# Reading a Designed Interface: A Minibinder on a DUF600 Family Protein

One glutamate gives this site its character. It sits on a strand of the target among other acidic residues, and the starting binder approaches it from both its first helix and its first strand.

The target is a DUF600 family protein from Gammaproteobacteria, and the binder is a 92-residue minibinder. Structures and outcomes alike are computed, not measured: models generated each interface, and the effect on binding was predicted by scoring it.

Target sequence: MSFDEIYLSIAGNMLENIQSKDWITSHIDVEYYGEDALEMGGGFTTKDNLFTSFKFRKFDRRIINDFHRLHQMTIENNFSKWNRAKFTLEPTGKFNMEFEWDQALFDEVERLNNE

Starting binder sequence: QKKKKFLLKMLRLRLKRFIKRNGDKILPEDRAVFFTDKDNGRQFFFEVVRNDGGDFIFTFFVLNDDDEYEEVVFDDDDDDLEEFIEELEELL

In silico complex, binder last:
Amino acid sequence: MSFDEIYLSIAGNMLENIQSKDWITSHIDVEYYGEDALEMGGGFTTKDNLFTSFKFRKFDRRIINDFHRLHQMTIENNFSKWNRAKFTLEPTGKFNMEFEWDQALFDEVERLNNE
Amino acid sequence: QKKKKFLLKMLRLRLKRFIKRNGDKILPEDRAVFFTDKDNGRQFFFEVVRNDGGDFIFTFFVLNDDDEYEEVVFDDDDDDLEEFIEELEELL
Repeated sequence: MSFDEIYLSIAGNMLENIQSKDWITSHIDVEYYGEDALEMGGGFTTKDNLFTSFKFRKFDRRIINDFHRLHQMTIENNFSKWNRAKFTLEPTGKFNMEFEWDQALFDEVERLNNE
Repeated sequence: QKKKKFLLKMLRLRLKRFIKRNGDKILPEDRAVFFTDKDNGRQFFFEVVRNDGGDFIFTFFVLNDDDEYEEVVFDDDDDDLEEFIEELEELL
């Protein structure tokens, strides 16, 4: 599975969970804690500038595997490590994926694991 | 199990930070946390949602035998984070 195939899988899941025809942008942000835990937030904004959160319980559960696979592919391809991701999708089908390494997040997770 | 204790500590810290960061009561987005117990493959889903009154509602789900998330209902004291975490620890 390629990066593009994963991005399309994420986008498809998001589109199925946008119930408005007036939306102008949407996103999912992820905090990746490891193979056994990740955190998500996200939603969409309509042209009246109102934001509606996604109900991730209603997403196809592949969304979890999509981000786990994406993280594994980062390692397999020797790309820069990340523990934060933000996927942005527009009604035109235009999307963007941004990865970030947050050292403070990493240190916090390591502290909790060692307590 | 040792890993379950560490995951619960992480969840507790994340929930406390989430509540503190939203001191102005404007919630930018709901949060969902997914856990997998890699020893048995069991999956958990934790959700934080702000109600109409501005209080945080914490909901816990377990993946059932039909691959659907099933809500675990706790006592009526759902807005007390410490008590919620204690009840969750008893289930795990």

That glutamate is the target's Glu39. Asp29 and Glu31 add to the acidic strand surface, while a greasy patch (Tyr33, Val109, Leu112) lies under the binder's helix 1. Farther along, Phe56 and Ile64 sit beside two arginines, Arg57 and Arg61. Each round below was tried on the running best, meaning the best-predicted design so far.

## The arginine pair, the loop and the acidic strands

Round 1 combined threonine 36 to serine, phenylalanine 61 to tyrosine and leucine 63 to aspartate. In terms of binding the target, the trio presumably makes the binder about on par with the running best, which stayed as it was. On strand 1, Ser36 kept the backbone hydrogen bond to the target's Asp36. On strand 3, Tyr61 still lay against Arg57, but Asp63 lost most of Leu63's contact with Arg61. Nearby, binder Asp67 lost its salt bridge to Arg61. Small gains and losses may have cancelled, though the trio cannot be separated.

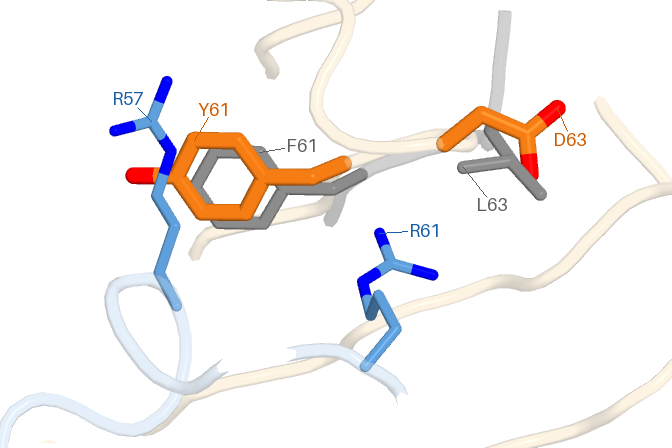
Phenylalanine 61 to tyrosine and leucine 63 to aspartate beside the target's Arg57 and Arg61, with the old side chains gray, the new ones orange and the target's residues blue. Here and below, any dashes link polar atoms that lie close in one sampled model; only those that persist from model to model count as bonds in the text.

Round 2 changed the loop before strand 1: glutamate 29 to glutamine. Once this mutation is introduced, the binder is predicted to become neither a clearly tighter nor a clearly weaker binder, so it was not carried forward. Glu29 had hydrogen-bonded to the target's His27 and rested against Gly41, Gly42 and Phe51, with the like charge of Asp29 close by. Gln29 kept His27 and Phe51 but left the glycines. Losing the negative charge near Asp29 may have paid for that lost contact.

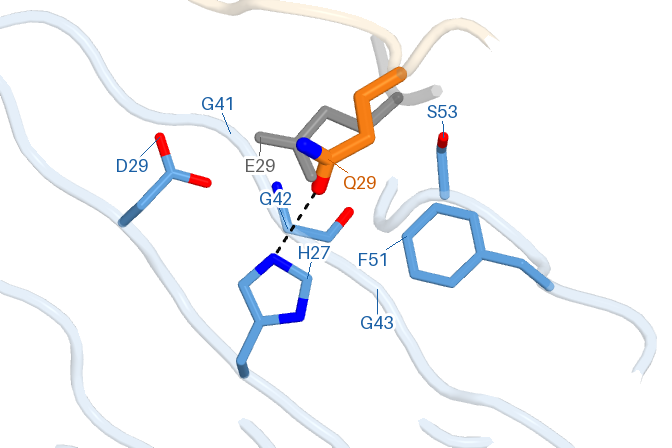
Glutamate 29 to glutamine, near the target's His27, Asp29, Gly41, Gly42 and Phe51.

Round 3 altered helix 1 with phenylalanine 6 to tyrosine, leucine 13 to tyrosine and arginine 14 to lysine. Following these mutations, the binder is expected to bind the target about as tightly as the running best, which was kept. Tyr6 stayed against the target's Asn113. Tyr13 held on to Glu108, adding a hydrogen bond there and contact with Leu112. Lys14 kept Tyr33 and the salt bridge to Glu39 but lost the one to Glu31. The new polar contact at Tyr13 may have offset that loss.

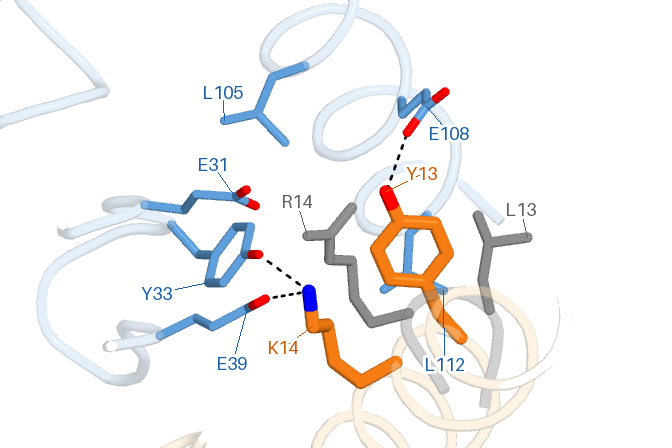
Leucine 13 to tyrosine and arginine 14 to lysine, near the target's Glu31, Tyr33, Glu39, Glu108 and Leu112.

Round 4 tested arginine 14 to lysine alone. The interface with the target after this mutation is plausibly about as stable as before, and the running best did not change. Here Lys14 reproduced every listed contact of Arg14: salt bridges to the target's Glu31 and Glu39, and both a hydrogen bond to Tyr33 and packing against it. The likely reason is simple: both side chains are long and positively charged, which suits an acidic surface.

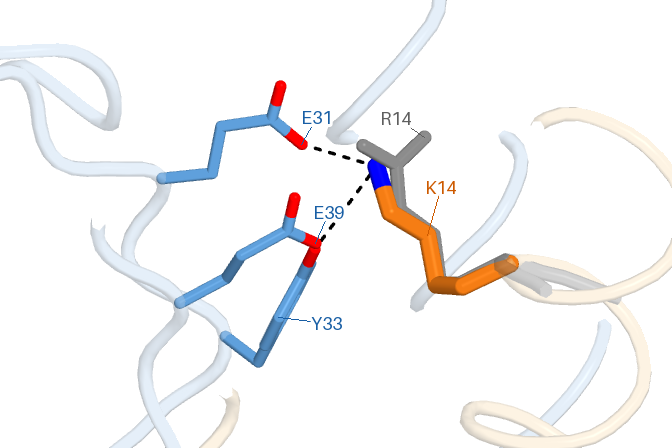
Arginine 14 to lysine, near the target's Glu31, Tyr33 and Glu39.

## The middle of strand 1 and its surroundings

Round 5 was phenylalanine 34 to tyrosine. This mutation is likely, relative to the running best, close to neutral for binding the target, and it was set aside. Phe34 had paired with the target's Leu38 backbone to backbone while its ring lay against Met40, Phe56 and Ile64. Tyr34 kept the pairing, Met40 and Ile64, and gained a side-chain hydrogen bond to the backbone of Phe56 while losing the packing there. One polar contact gained for one greasy contact lost may explain the balance.

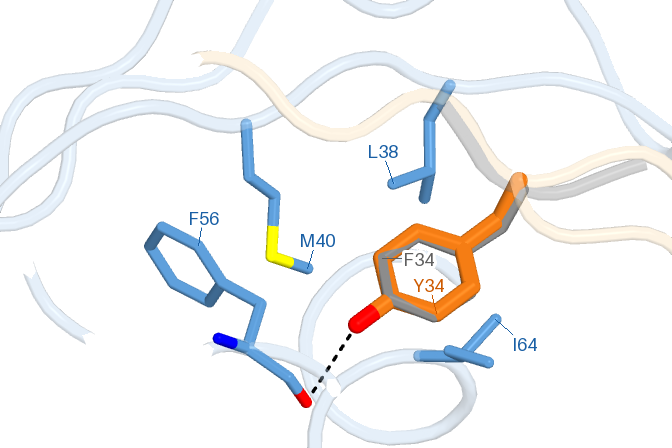
Phenylalanine 34 to tyrosine, near the target's Leu38, Met40, Phe56 and Ile64.

Round 6 joined methionine 10 to glutamate, glutamate 29 to tryptophan and arginine 31 to lysine. The trio is predicted to leave the binder a much weaker binder, and it was rejected. Met10 had filled the greasy patch of Tyr33, Val109 and Leu112; Glu29 had held His27; Arg31 had bridged Asp29 and Glu39. The model could not place any of the three replacements reliably. A charged glutamate fits poorly in a greasy patch, which may have contributed, but no single mutation can be blamed.

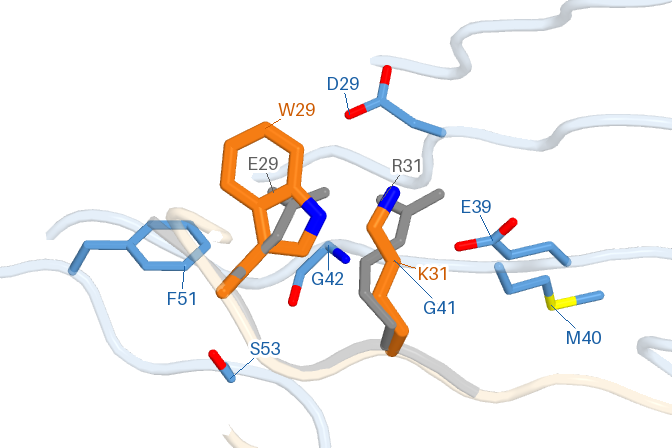
Glutamate 29 to tryptophan and arginine 31 to lysine, near the target's Asp29, Glu39, Gly41, Gly42 and Phe51.

Round 7 brought leucine 7 to phenylalanine, alanine 32 to glutamine and leucine 63 to glutamate. In terms of binding the target, these mutations presumably make the binder inferior to the running best, which stood. Phe7 lost even the slight contact Leu7 had with Asp36 and Ala37. Gln32 kept Ala32's backbone pairing with Met40 and its place against Phe56. Glu63 only grazed Arg61, and binder Asp67 lost its salt bridge to that same arginine. Weaker contact around Arg61 may have mattered, but the three changes came together.

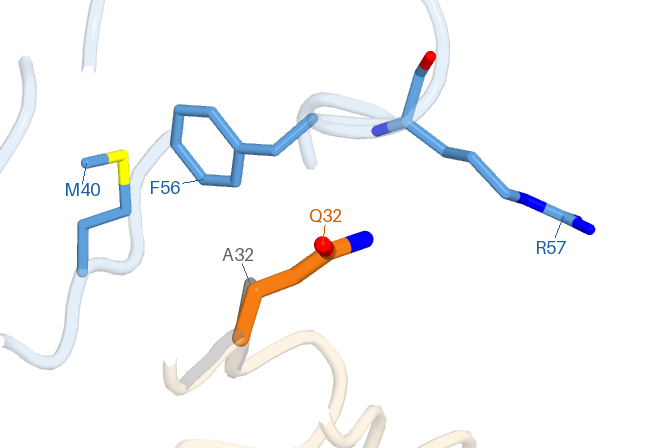
Alanine 32 to glutamine, near the target's Met40, Phe56 and Arg57.

## Facing Glu39

Round 8 was arginine 31 to methionine, on strand 1. Once it is introduced, the binder is predicted to become a tighter binder, and Met31 was carried forward. Arg31 had made salt bridges to the target's Asp29 and Glu39 and lain against Gly41. Met31 kept only the packing against Glu39. Fewer contacts with a better prediction is a surprise; perhaps an uncharged side chain pays less to leave water than arginine does.

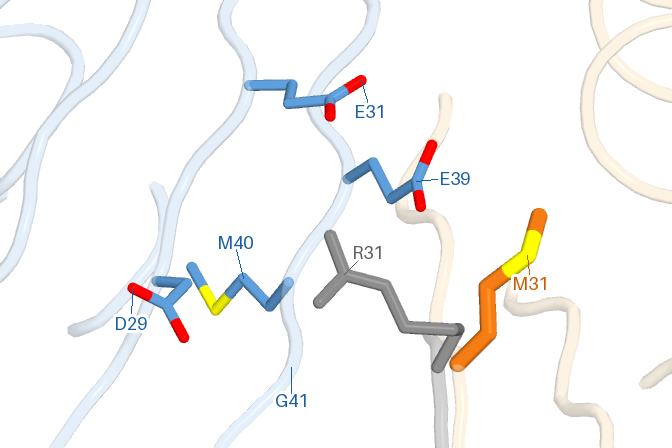
Arginine 31 to methionine, near the target's Asp29, Glu39 and Gly41.

Round 9 combined lysine 9 to methionine, valine 33 to phenylalanine and phenylalanine 61 to glycine. Following these mutations, the binder is expected to bind the target less tightly, so the design with Met31 remained the running best. Met9 lost Lys9's salt bridge to Glu115 and its contact with Leu112. Phe33 spread from Glu39 alone to Tyr33, Ala37 and Leu38 as well. Gly61, with no side chain, let go of Arg57. The losses at 9 and 61 may have outweighed the gain at 33, though nothing here isolates them.

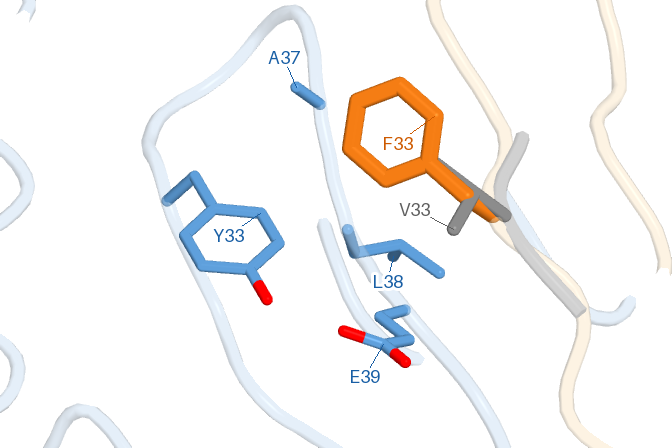
Valine 33 to phenylalanine, near the target's Tyr33, Ala37, Leu38 and Glu39.

Round 10 was valine 33 to arginine. The interface with the target after this mutation is plausibly less stable, and Val33 was retained. Val33 had rested against Glu39. Arg33 added salt bridges to Asp29 and Glu39 and touched Gly41, yet the whole binder shifted on the target. Lys9 lost its salt bridge to Glu115, and Glu29 its hydrogen bond to His27. The new charge pairs probably did not repay what the shift cost.

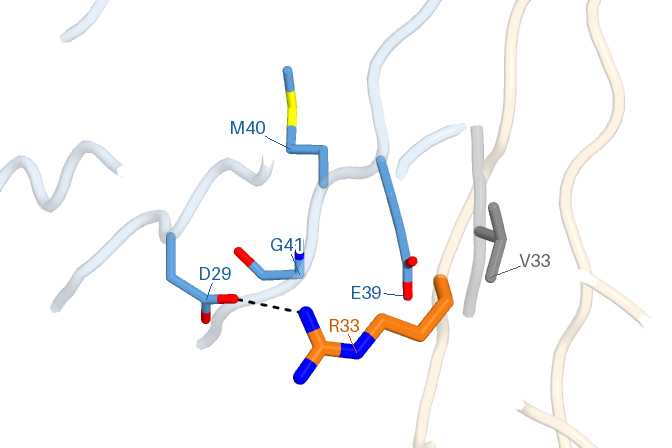
Valine 33 to arginine, with the old binder laid onto the new pose, near the target's Asp29, Glu39 and Gly41.

Round 11 returned to threonine 36 to serine, now alone. This mutation is likely, relative to the running best, nearly neutral for binding the target, and it was not adopted. Both residues paired backbone to backbone with the target's Asp36. Around them, Lys3 moved against Asp36 as Lys38 left it. Since the contact runs through the backbone, swapping one small hydroxyl side chain for another would be expected to change little.

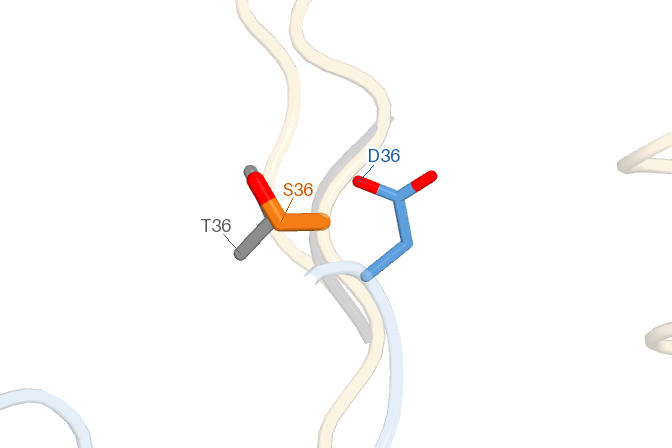
Threonine 36 to serine, beside the target's Asp36.

Round 12 was leucine 63 to alanine, on strand 3. It is predicted to leave the binder a weaker binder, and Leu63 stayed. Ala63 still lay against the target's Arg61, while at a distance Lys9 lost Leu112. Alanine probably covers less of the arginine than leucine does and, unlike the aspartate of round 1, brings no opposite charge.

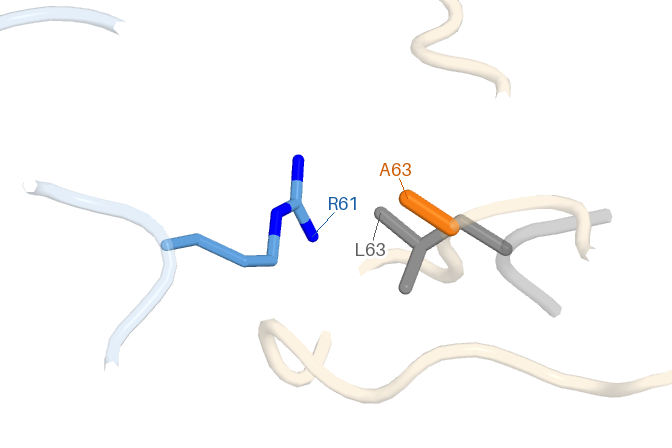
Leucine 63 to alanine, beside the target's Arg61.

## Position 34, beside Ile64

Round 13 was phenylalanine 34 to histidine. In terms of binding the target, it presumably makes the binder superior to the running best, and His34 was carried forward alongside Met31. His34 kept the backbone pairing with Leu38 and the contact with Ile64, but gave up Met40 and Phe56. Elsewhere, Glu47 came to rest against Arg57. The contacts alone do not explain the improvement.

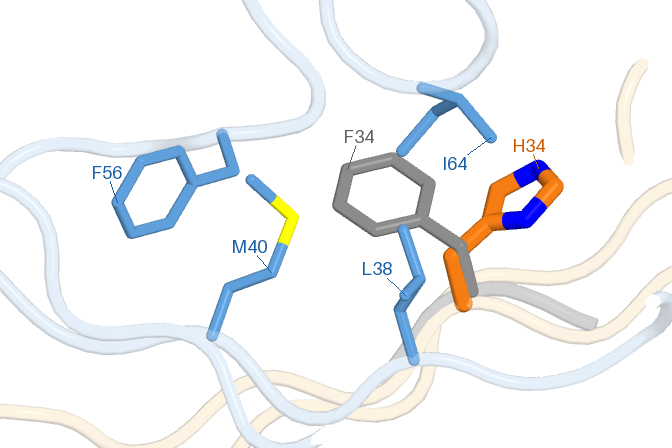
Phenylalanine 34 to histidine, near the target's Leu38, Met40, Phe56 and Ile64.

Round 14 was histidine 34 to leucine. Once it is introduced, the binder is expected to become a much weaker binder, so His34 was kept. Leu34 made the same direct contacts, with Leu38 and Ile64, and Ala32 even regained Phe56. The contacts therefore do not account for so large a drop. Leucine does lack histidine's aromatic ring and polarity, and one or both may matter here.

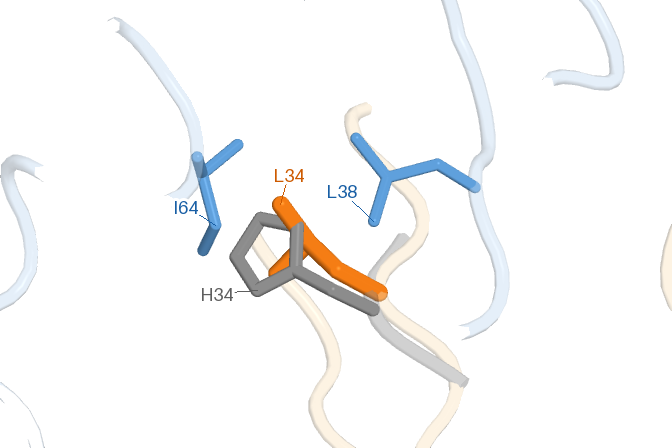
Histidine 34 to leucine, near the target's Leu38 and Ile64.

Round 15 combined methionine 31 to arginine, valine 33 to arginine and histidine 34 to leucine. Following these mutations, the binder is predicted to bind the target much less tightly, and none was kept. Arg31 bridged Asp29 and Arg33 bridged Glu39, but Leu34 lost the backbone pairing with Leu38, and Glu29 lost His27. The lost strand pairing may be part of the reason; the shares of the three mutations remain unknown.

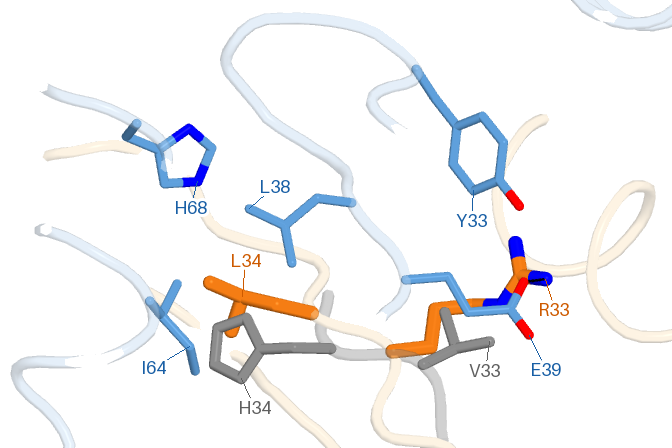
Valine 33 to arginine and histidine 34 to leucine, near the target's Tyr33, Leu38, Glu39 and Ile64.

## The helix patch and the outer strands

Round 16 joined methionine 10 to leucine, leucine 27 to phenylalanine and threonine 36 to histidine. The interface with the target after these mutations is plausibly more stable, and all three were carried forward. Leu10 matched Met10's contacts with Tyr33 and Leu112. Phe27 lost a slight touch on Leu50. His36 kept the backbone pairing with Asp36. With direct contacts so little changed, the cause is unclear; histidine can carry positive charge, which might suit acidic Asp36, but the trio was never separated.

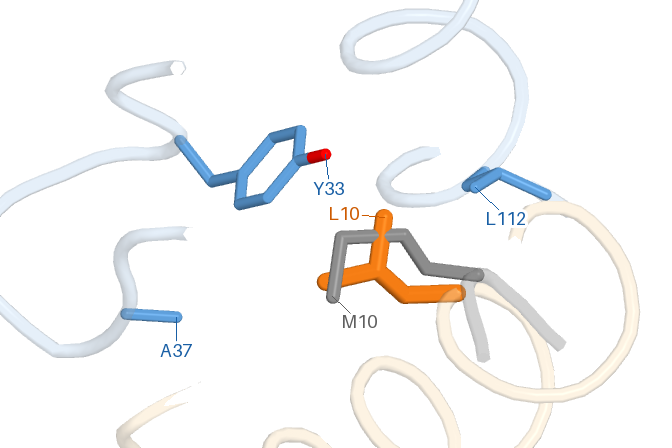
Methionine 10 to leucine, near the target's Tyr33, Ala37 and Leu112.

Round 17 was tyrosine 69 to leucine, on strand 4. This mutation is likely, relative to the running best, detrimental to binding the target, and Tyr69 stayed. Tyr69 had lain against both Arg57 and Arg61; Leu69 reached only Arg57. An aromatic ring pairs well with a positively charged arginine, an attraction leucine cannot offer, which probably explains the loss.

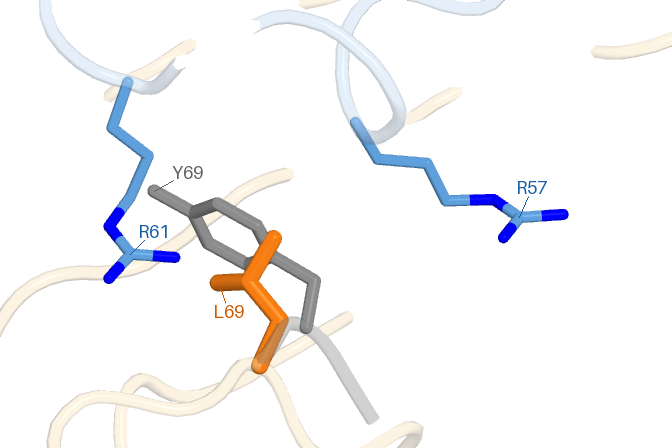
Tyrosine 69 to leucine, near the target's Arg57 and Arg61.

Round 18 tried valine 33 to arginine again, on the updated background. It is predicted to leave the binder a much weaker binder, and Val33 was kept. Arg33 held Glu39 by packing and a salt bridge, but Glu29 lost its hydrogen bond to His27 and its contact with Gly41. As in round 10, the added salt bridge probably did not make up for the disturbed loop.

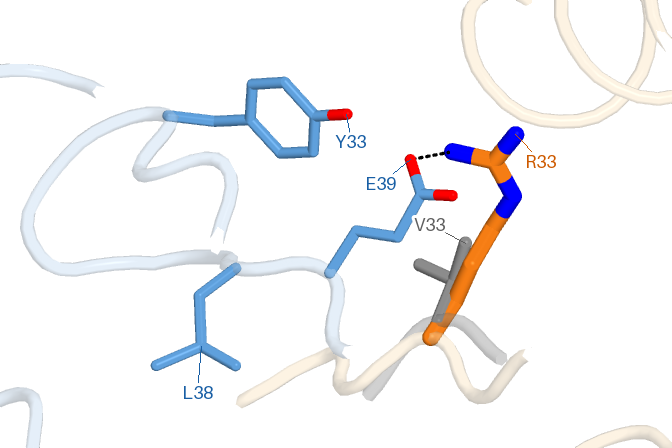
Valine 33 to arginine, near the target's Tyr33, Leu38 and Glu39.

The best design overall is the one that came out of round 16. It differs from the start by Leu10, Phe27, Met31, His34 and His36, and is predicted to bind far better than the starting design.

Final binder sequence: QKKKKFLLKLLRLRLKRFIKRNGDKIFPEDMAVHFHDKDNGRQFFFEVVRNDGGDFIFTFFVLNDDDEYEEVVFDDDDDDLEEFIEELEELL

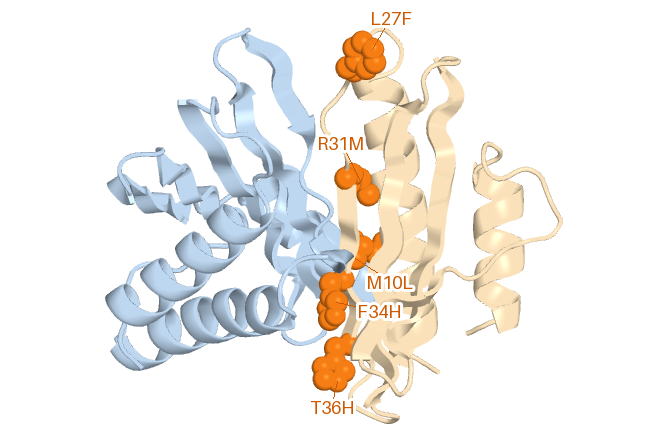
The whole final complex, with the target pale blue, the binder pale orange and the side chains that differ from the start shown as orange spheres.

## What this target wants from a binder

The predictions favor a binder whose strand 1 pairs with the target's strand through backbone hydrogen bonds at positions 32, 34 and 36. At 34 they favor histidine: phenylalanine and tyrosine ranked alike below it, and leucine fell far behind. At 36 serine and threonine were interchangeable; histidine arrived with an improved trio, so its own share is uncertain.

The acidic surface does not call for positive charge everywhere. Position 14 suits arginine or lysine, between Glu31 and Glu39. Beside Glu39, however, the predictions favor uncharged methionine at 31 and small, greasy valine at 33. Arginine at 33 did worse both times it was tried alone, despite its salt bridges.

Under helix 1, position 10 calls for a greasy side chain such as leucine or methionine; glutamate appeared only in a trio that failed badly. In the loop, position 29 should keep its hydrogen bond to His27, which either glutamate or glutamine can make.

Around Arg57 and Arg61, the predictions favor tyrosine at 69 and leucine rather than alanine at 63. An aromatic residue at 61 looks sensible, though glycine was tested there only in company. The broader caution is to avoid buying a new salt bridge at the price of the contacts that already hold the binder in place.